# A nanobody against an EVE domain protein

The starting design was a nanobody that met its target, an EVE domain-containing protein from Acidimicrobiia, mainly through its CDR3 loop.

Target: MLGRVDDPRRWSIASTYGLLNAGGGSWYWKPLRSLKPGSRVFAHVGGAGYVGIGQVTGELIALRDAKVEINGQLQPLLDQPHPGGGTWEGAESDDPEETEMVVAVEWLAKRTLDQAFWEKGLFASQVTVCKLRDEHTITTVESAFGLDAATS

Starting nanobody: DVQLVESGGGLVQPGGSLRLSCAASGRTFSRHAMGWFRQAPGKAREFVVAISSRGSTYDAVSLEGRFTISRDNAKNTVYLQINSLRPEDTAVYYCASGIFLVLKHFRRESHFDYWGQGTLVTVSS

Structure prediction before any mutation:
Amino acid sequence: MLGRVDDPRRWSIASTYGLLNAGGGSWYWKPLRSLKPGSRVFAHVGGAGYVGIGQVTGELIALRDAKVEINGQLQPLLDQPHPGGGTWEGAESDDPEETEMVVAVEWLAKRTLDQAFWEKGLFASQVTVCKLRDEHTITTVESAFGLDAATS
Amino acid sequence: DVQLVESGGGLVQPGGSLRLSCAASGRTFSRHAMGWFRQAPGKAREFVVAISSRGSTYDAVSLEGRFTISRDNAKNTVYLQINSLRPEDTAVYYCASGIFLVLKHFRRESHFDYWGQGTLVTVSS
Repeated sequence: MLGRVDDPRRWSIASTYGLLNAGGGSWYWKPLRSLKPGSRVFAHVGGAGYVGIGQVTGELIALRDAKVEINGQLQPLLDQPHPGGGTWEGAESDDPEETEMVVAVEWLAKRTLDQAFWEKGLFASQVTVCKLRDEHTITTVESAFGLDAATS
Repeated sequence: DVQLVESGGGLVQPGGSLRLSCAASGRTFSRHAMGWFRQAPGKAREFVVAISSRGSTYDAVSLEGRFTISRDNAKNTVYLQINSLRPEDTAVYYCASGIFLVLKHFRRESHFDYWGQGTLVTVSS
């Protein structure tokens, strides 16, 4: 599965807390419903390239309900530092067009935005989630992140 | 808020079966994961099974698939089917609920937000 990260600030959250998030419109977050536990995801930031390979470990929930483990205890995500100095925009809203939604991901490999991997001929998508079927992209990105197809 | 009430406990013979129910109150039941835990006399409370809000089920491997969880969102009810009952299954069985970012976190009792009072299951000849 390919996961598109619309906003570099979303990658800071995603990589820090082990998730993918989308919001600010139901068109943006509804594709997250296709991510199922055990699915492999390739994270891509538009204009930069691939930033991570992970495995889905949860199901779609509202960000306002999300908890992360801190010192052995689950704590609300909204109580945690926002990476990159932003705020938890839309997190408190029940409105489907404002809310933020999340799916947990265990990142097997990840890079900072400035180390994003891209080369000519790789697949990219404009939607939040789609199936990644391009074998060249899968193999090339896995190799660049130190994950060979034999390990998947 | 969620309130949970278990029922269906009682005395059964080894090899028998029993179905426990957990009635939930609250309009958000369909968004919650539900779990069953049990506590035998003198032991710590242990994980039995859980079901995600989307219906995926997870059980303790040591229980050999004898415990099956199901949910009926229309009735706000979770069920625990216990088959091939053994004397070591004697315990108070507790229903629990929560919302989980990472699903495997529901294996630990400290991660659940709401708990029932429990129902006693006794297995003896």

Numbering is sequential along each chain, rather than by an antibody scheme, and residues are the nanobody's unless assigned to the target. Ile99 and Leu101 lay against target Ile61, while Leu103 made a backbone hydrogen bond with target Thr57. CDR2 met target Glu59, and Arg31, Arg108 and Asp113 formed salt bridges.

All structures and binding changes were computed, not measured in the laboratory. Each design added mutations to the best so far, the incumbent.

## Tyrosine in place of Ser53, arginine in place of Leu101

Ser53 grazed target Glu59; Leu101 nestled among target Ile61, Ala66, Val102 and Ala104. The variant, set against the incumbent, was a far weaker predicted binder. It had no reliable pose, plausibly because burying a charge among nonpolar side chains is costly.

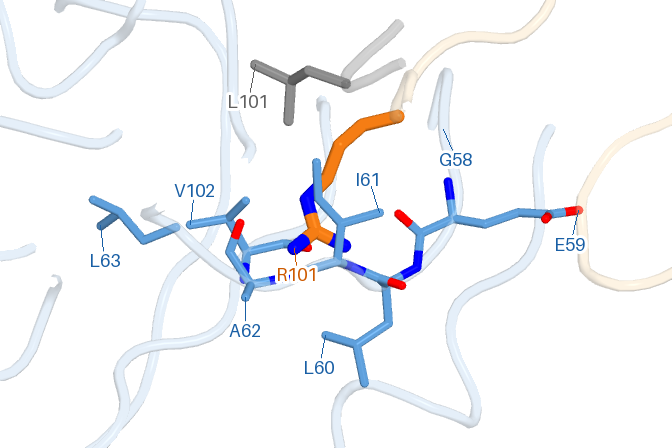
Arginine (orange) in place of Leu101 (gray), overlaid on the earlier pose near target Ile61 and Val102 (blue). These views use one predicted model apiece and draw its polar contacts as dashes; the text goes by what most predictions agree on, which may be fewer bonds.

## Tryptophan in place of Arg54, arginine in place of Tyr58, valine in place of Leu101

Arg54 rested on target Glu59, Tyr58 brushed target Pro37, and Leu101 occupied its hydrophobic patch. Predicted binding suffered badly, and the placement became uncertain. Valine may have been too short, though either CDR2 mutation could have contributed.

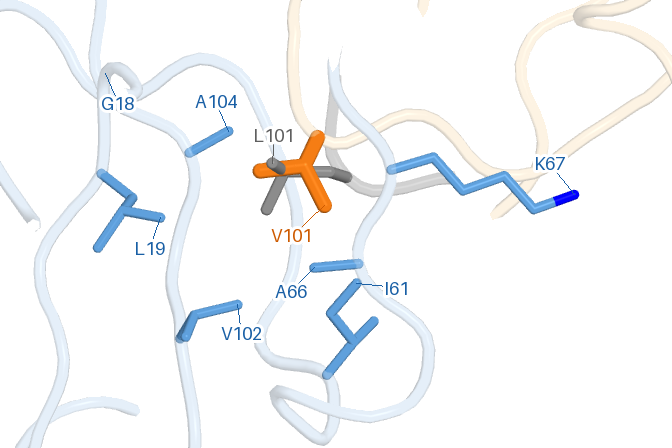
Valine in place of Leu101, near target Ile61, Ala66, Val102 and Ala104.

## Glutamine in place of Ser52, tyrosine in place of His105

Ser52 hydrogen-bonded to target Glu59, and His105 touched target Leu74. Carrying these mutations, the modelled complex appeared much less stable, with no dependable arrangement. Glutamine can also donate hydrogen bonds, but perhaps overreached a partner within serine's short range.

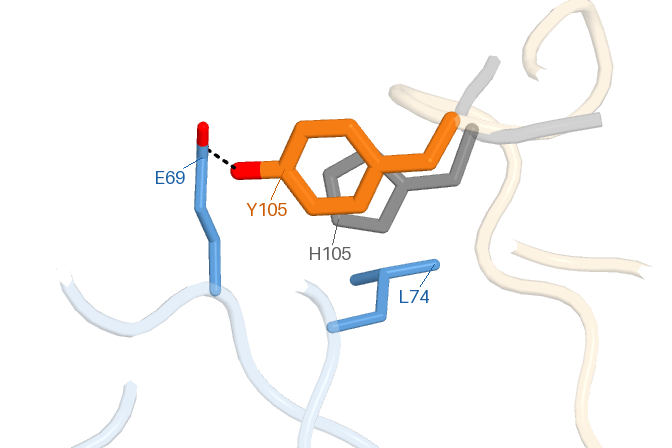
Tyrosine in place of His105, near target Glu69 and Leu74.

## Arginine in place of Lys104, phenylalanine in place of His111

Lys104 had no persistent contact, while His111 leaned on target Leu74. Predicted binding was enhanced, and this design became the incumbent.

Phe111 spread across target Glu69, Gly72, Gln73 and Leu74, although His105 lost its contact. With Arg104 still unengaged, the larger, less polar ring was the likelier cause, but it was not tested alone.

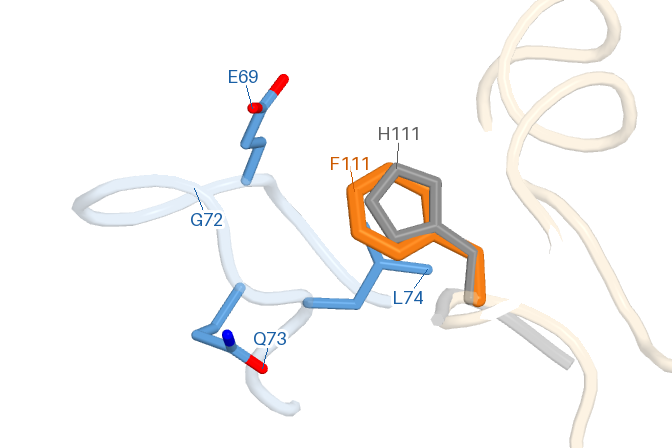
Phenylalanine in place of His111, beside target Glu69, Gly72, Gln73 and Leu74.

## Tyrosine in place of Phe100, arginine in place of Leu103, alanine in place of Phe111

Phe100 skimmed target Ile61, Leu103 lay along target Thr57 to Glu59, and Phe111 covered target Leu74. This variant was a much weaker predicted binder than the incumbent and found no convincing pose. Giving up two hydrophobic contacts together probably hurt.

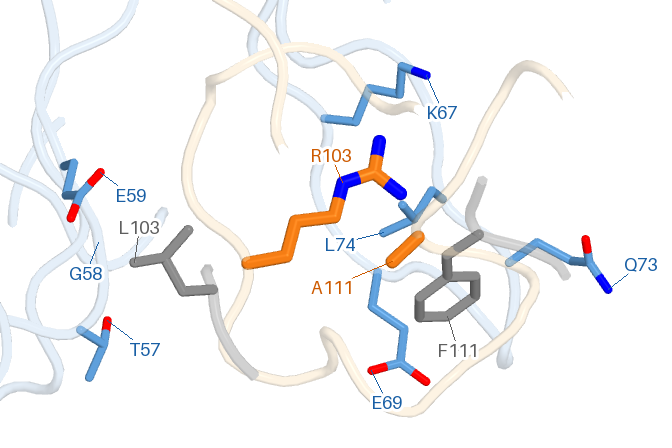
Arginine in place of Leu103 and alanine in place of Phe111, overlaid on the earlier pose near target Thr57 and Leu74.

## Leucine in place of Ser52, asparagine in place of Phe100

Ser52 offered its hydroxyl to target Glu59; Phe100 only bordered target Ile61. Computed binding suffered severely, leaving the pose unresolved. Leucine could not supply the hydrogen bond, and Phe100 may have supported the loop's shape.

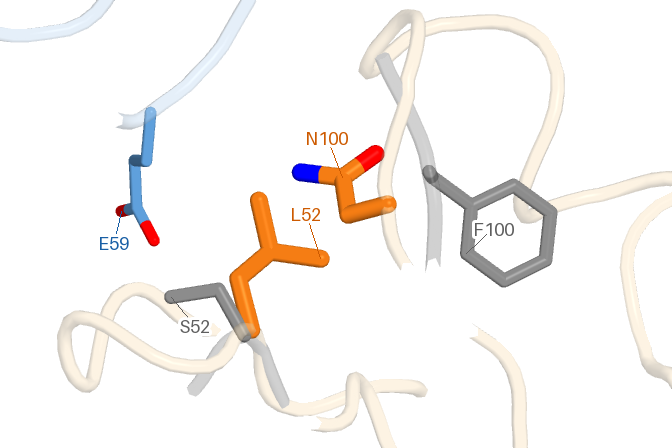
Leucine in place of Ser52 and asparagine in place of Phe100, overlaid on the earlier pose near target Glu59.

## Glutamate in place of Ser56, leucine in place of Phe111

In the incumbent, Ser56 also hydrogen-bonded to target Glu59, and Phe111 lay over target Leu74. With these mutations, the modelled complex looked far less stable and lacked a trustworthy geometry. Repulsion between glutamates, loss of the flat ring, or both could explain this.

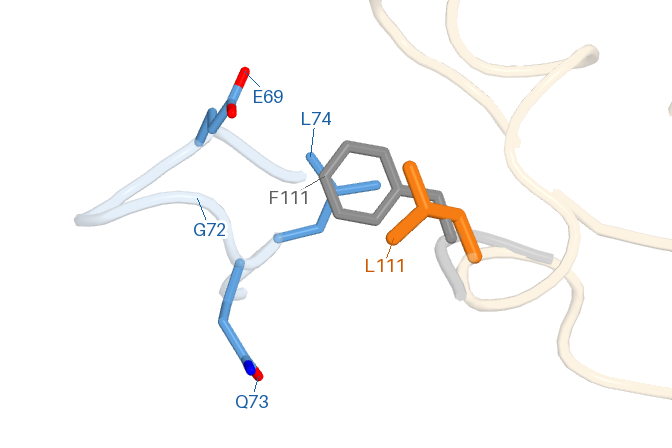
Leucine in place of Phe111, near target Glu69 and Leu74.

## Glycine in place of Arg108, serine in place of Phe111

Arg108 formed a salt bridge with target Glu69, which Phe111 also touched. Predicted binding was greatly diminished, and no clear pose emerged. Such small replacements presumably surrendered both charge pairing and packing on one patch.

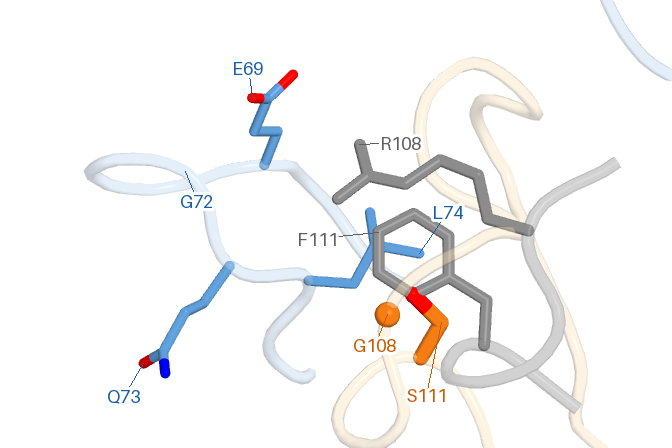
Glycine in place of Arg108 and serine in place of Phe111, near target Glu69 and Leu74.

## Valine in place of Ser52, phenylalanine in place of Ile99, leucine in place of Arg108

Ser52 and Arg108 engaged target Glu59 and Glu69 respectively; Ile99 touched target Ile61 and Asp65. The variant was predicted to bind far more weakly than the incumbent and could not be placed reliably. Two target carboxylates had been denied polar partners, a likely cost.

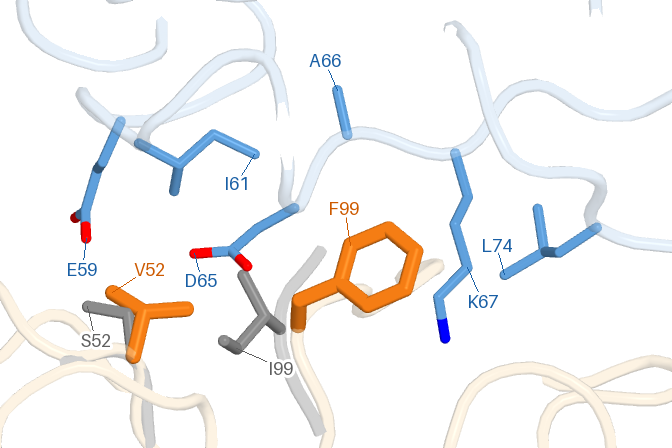
Valine in place of Ser52 and phenylalanine in place of Ile99, overlaid on the earlier pose near target Glu59, Ile61 and Asp65.

## Glycine in place of Arg31, leucine in place of Val102

Arg31 had paired with target Asp65, close to the like-charged target Arg64; the nanobody's Val102 grazed target Thr57 and Ala104. Predicted binding suffered heavily, with the pose in doubt. Removing the salt bridge may have outweighed any relief of repulsion, or leucine may have crowded the interface.

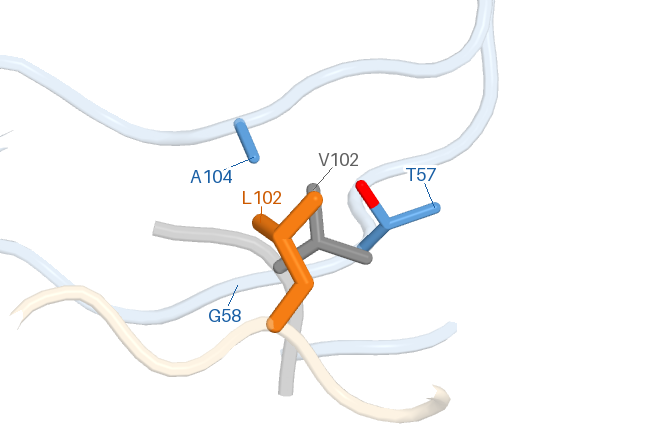
Leucine in place of Val102, overlaid on the earlier pose near target Thr57 and Ala104.

## Aspartate in place of Ser56, alanine in place of Leu101

Ser56 donated a hydrogen bond to target Glu59, and Leu101 filled the patch beside target Ile61. Carrying this pair, the computed complex appeared much less stable and had no settled pose. Aspartate probably repelled the glutamate, while alanine would leave the patch largely bare.

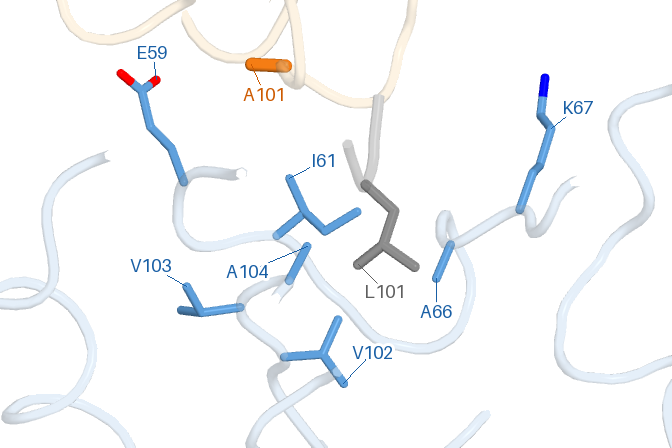
Alanine in place of Leu101, overlaid on the earlier pose near target Ile61, Ala66, Val102 and Ala104.

## Tyrosine in place of Ser56, aspartate in place of Val102

Ser56 bonded to target Glu59, while the nanobody's Val102 made only glancing contact with target Thr57 and Ala104. Predicted binding was enhanced, making this the new incumbent.

Tyr56 settled against target Lys36 and Pro37, and Asp102 hydrogen-bonded to target Thr57, which Arg104 now also touched. Ser53 gained hydrogen bonds to target Glu59 as Leu103 lost contact with it. Serine at 56 was thus dispensable, suggesting that the acidic replacements had suffered from their charge or their companion mutations.

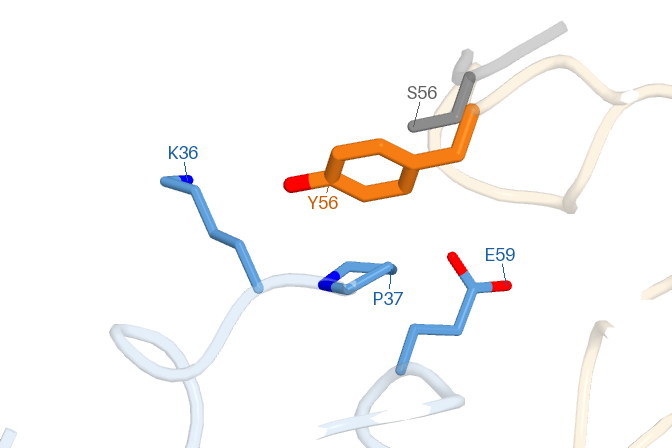
Tyrosine in place of Ser56, near target Lys36, Pro37 and Glu59.

## Alanine in place of Ser52, isoleucine in place of Leu101

Ser52 still bonded to target Glu59, and Leu101 held its hydrophobic seat. The variant, set against the incumbent, was a far weaker predicted binder.

Ala52 touched target Glu59 without a hydrogen bond, and Ile101 kept the patch except for target Ala66. New contacts from Asp102 to target Ala104 and Leu103 to target Pro37 did not compensate. The missing hydroxyl, isoleucine's different branching, or both probably mattered.

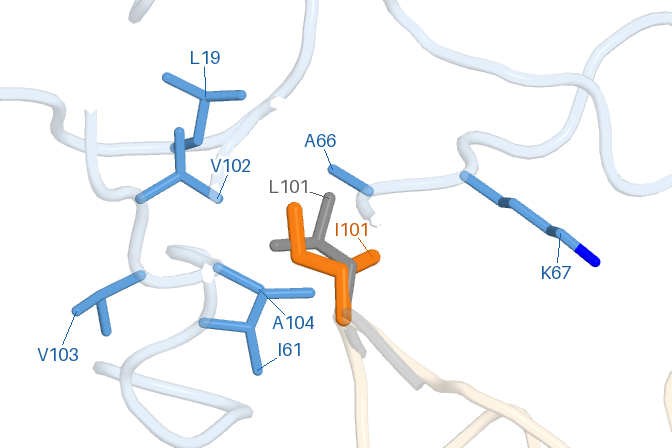
Isoleucine in place of Leu101, near target Ile61, Ala66, Val102 and Ala104.

## Proline in place of Glu109, glutamate in place of Ser110, tryptophan in place of Phe112

None of the original residues had lasting contact with the target. Predicted binding improved, and all three mutations were carried forward.

The replacements made no lasting contact either, and Ile99 left target Asp65, so contacts did not explain the gain. Proline restricts backbone motion and might have steadied CDR3.

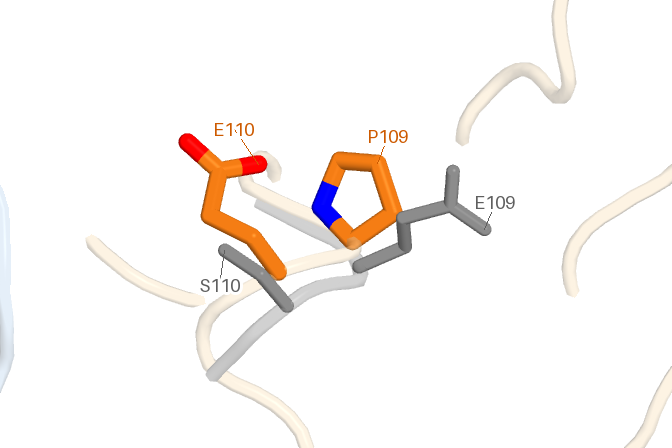
Proline in place of Glu109 and glutamate in place of Ser110, with no target residue close enough to draw.

## Tyrosine in place of Arg54, asparagine in place of Arg104

Arg54 met target Glu59 through packing and a backbone hydrogen bond. Arg104 lay on target Thr57 and by now formed a salt bridge with target Glu106. With both replaced, the modelled complex appeared far less stable.

The nanobody shifted: Tyr54 disengaged, Asn104 merely brushed target Thr57, and Leu101 and Phe111 lost some packing. Removing two positive charges facing acidic residues was a plausible cause.

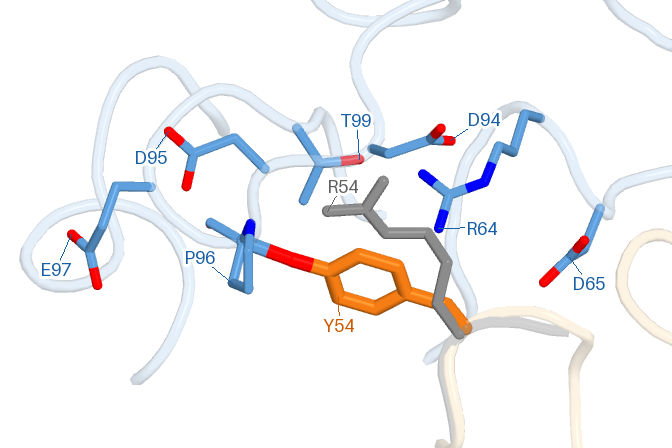
Tyrosine in place of Arg54, with the old binder overlaid on the new pose, near target Arg64, Asp65 and Asp94 to Glu97.

## Tyrosine in place of Ser53, tyrosine in place of Leu103, histidine in place of Arg104

Ser53 hydrogen-bonded to target Glu59, Leu103 ran along target Thr57 and Gly58, and Arg104 paired with target Glu106. Predicted binding was diminished, though less drastically.

Tyr53 bonded instead to the backbone of target Leu60, and Arg54 to that of target Arg33. Tyr103 kept the backbone bond to target Thr57 and reached target Pro37, but His104 made no salt bridge. Losses at the two glutamates apparently outweighed the gains.

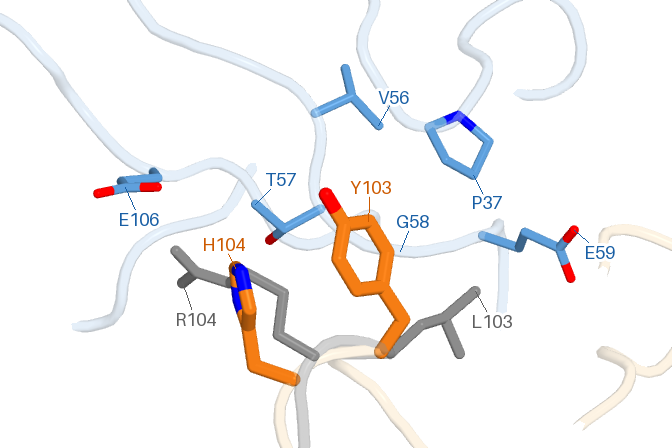
Tyrosine in place of Leu103 and histidine in place of Arg104, near target Pro37, Thr57 and Glu106.

## Serine in place of Arg54, valine in place of Asp102, aspartate in place of Phe111

Arg54 lay against target Glu59, Asp102 now only grazed target Thr57 and Ala104, and Phe111 spanned its patch. The variant was a much weaker predicted binder than the incumbent.

Ser54 hydrogen-bonded to target Glu59, and the restored valine remained peripheral. Ile99 regained packing while Arg104 lost some. Asp111 retained only target Leu74; trading a broad ring for a negative charge near target Glu69 was probably costly.

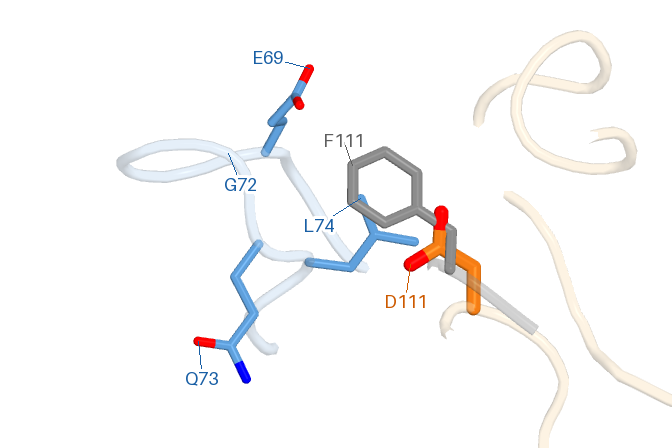
Aspartate in place of Phe111, near target Glu69, Gly72, Gln73 and Leu74.

## What the predictions favored

The best design carried Tyr56, Asp102, Arg104, Pro109, Glu110, Phe111 and Trp112. It had a confidently modelled interface and was predicted to bind far better than the start.

Final nanobody: DVQLVESGGGLVQPGGSLRLSCAASGRTFSRHAMGWFRQAPGKAREFVVAISSRGYTYDAVSLEGRFTISRDNAKNTVYLQINSLRPEDTAVYYCASGIFLDLRHFRRPEFWDYWGQGTLVTVSS

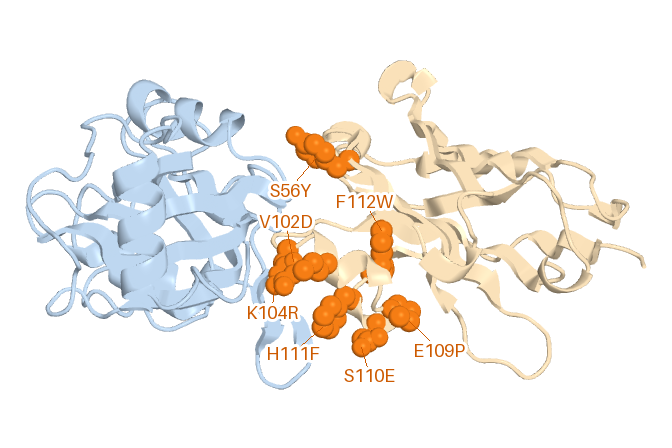
The final complex, with the target pale blue, the nanobody pale orange and mutated side chains as orange spheres.

Because mutations came in groups, individual preferences remained inferences. The predictions favored leucine at 101 on the hydrophobic patch around target Ile61, with aromatic rings at 111 over target Leu74 and at 56 against target Lys36 and Pro37. They favored small hydrogen-bond donors at 52 and 53, backed by Arg54, around target Glu59, and a backbone bond from 103 to target Thr57. Complementary charges completed the interface: Arg104, Arg108 and Asp113 opposite target Glu106, Glu69 and Lys67, respectively.

The changes to avoid, by these predictions, were replacing Ser52 or Leu101, even conservatively, giving up the ring at 111, removing the arginines that faced glutamates, and placing acidic side chains beside target Glu59 or Glu69.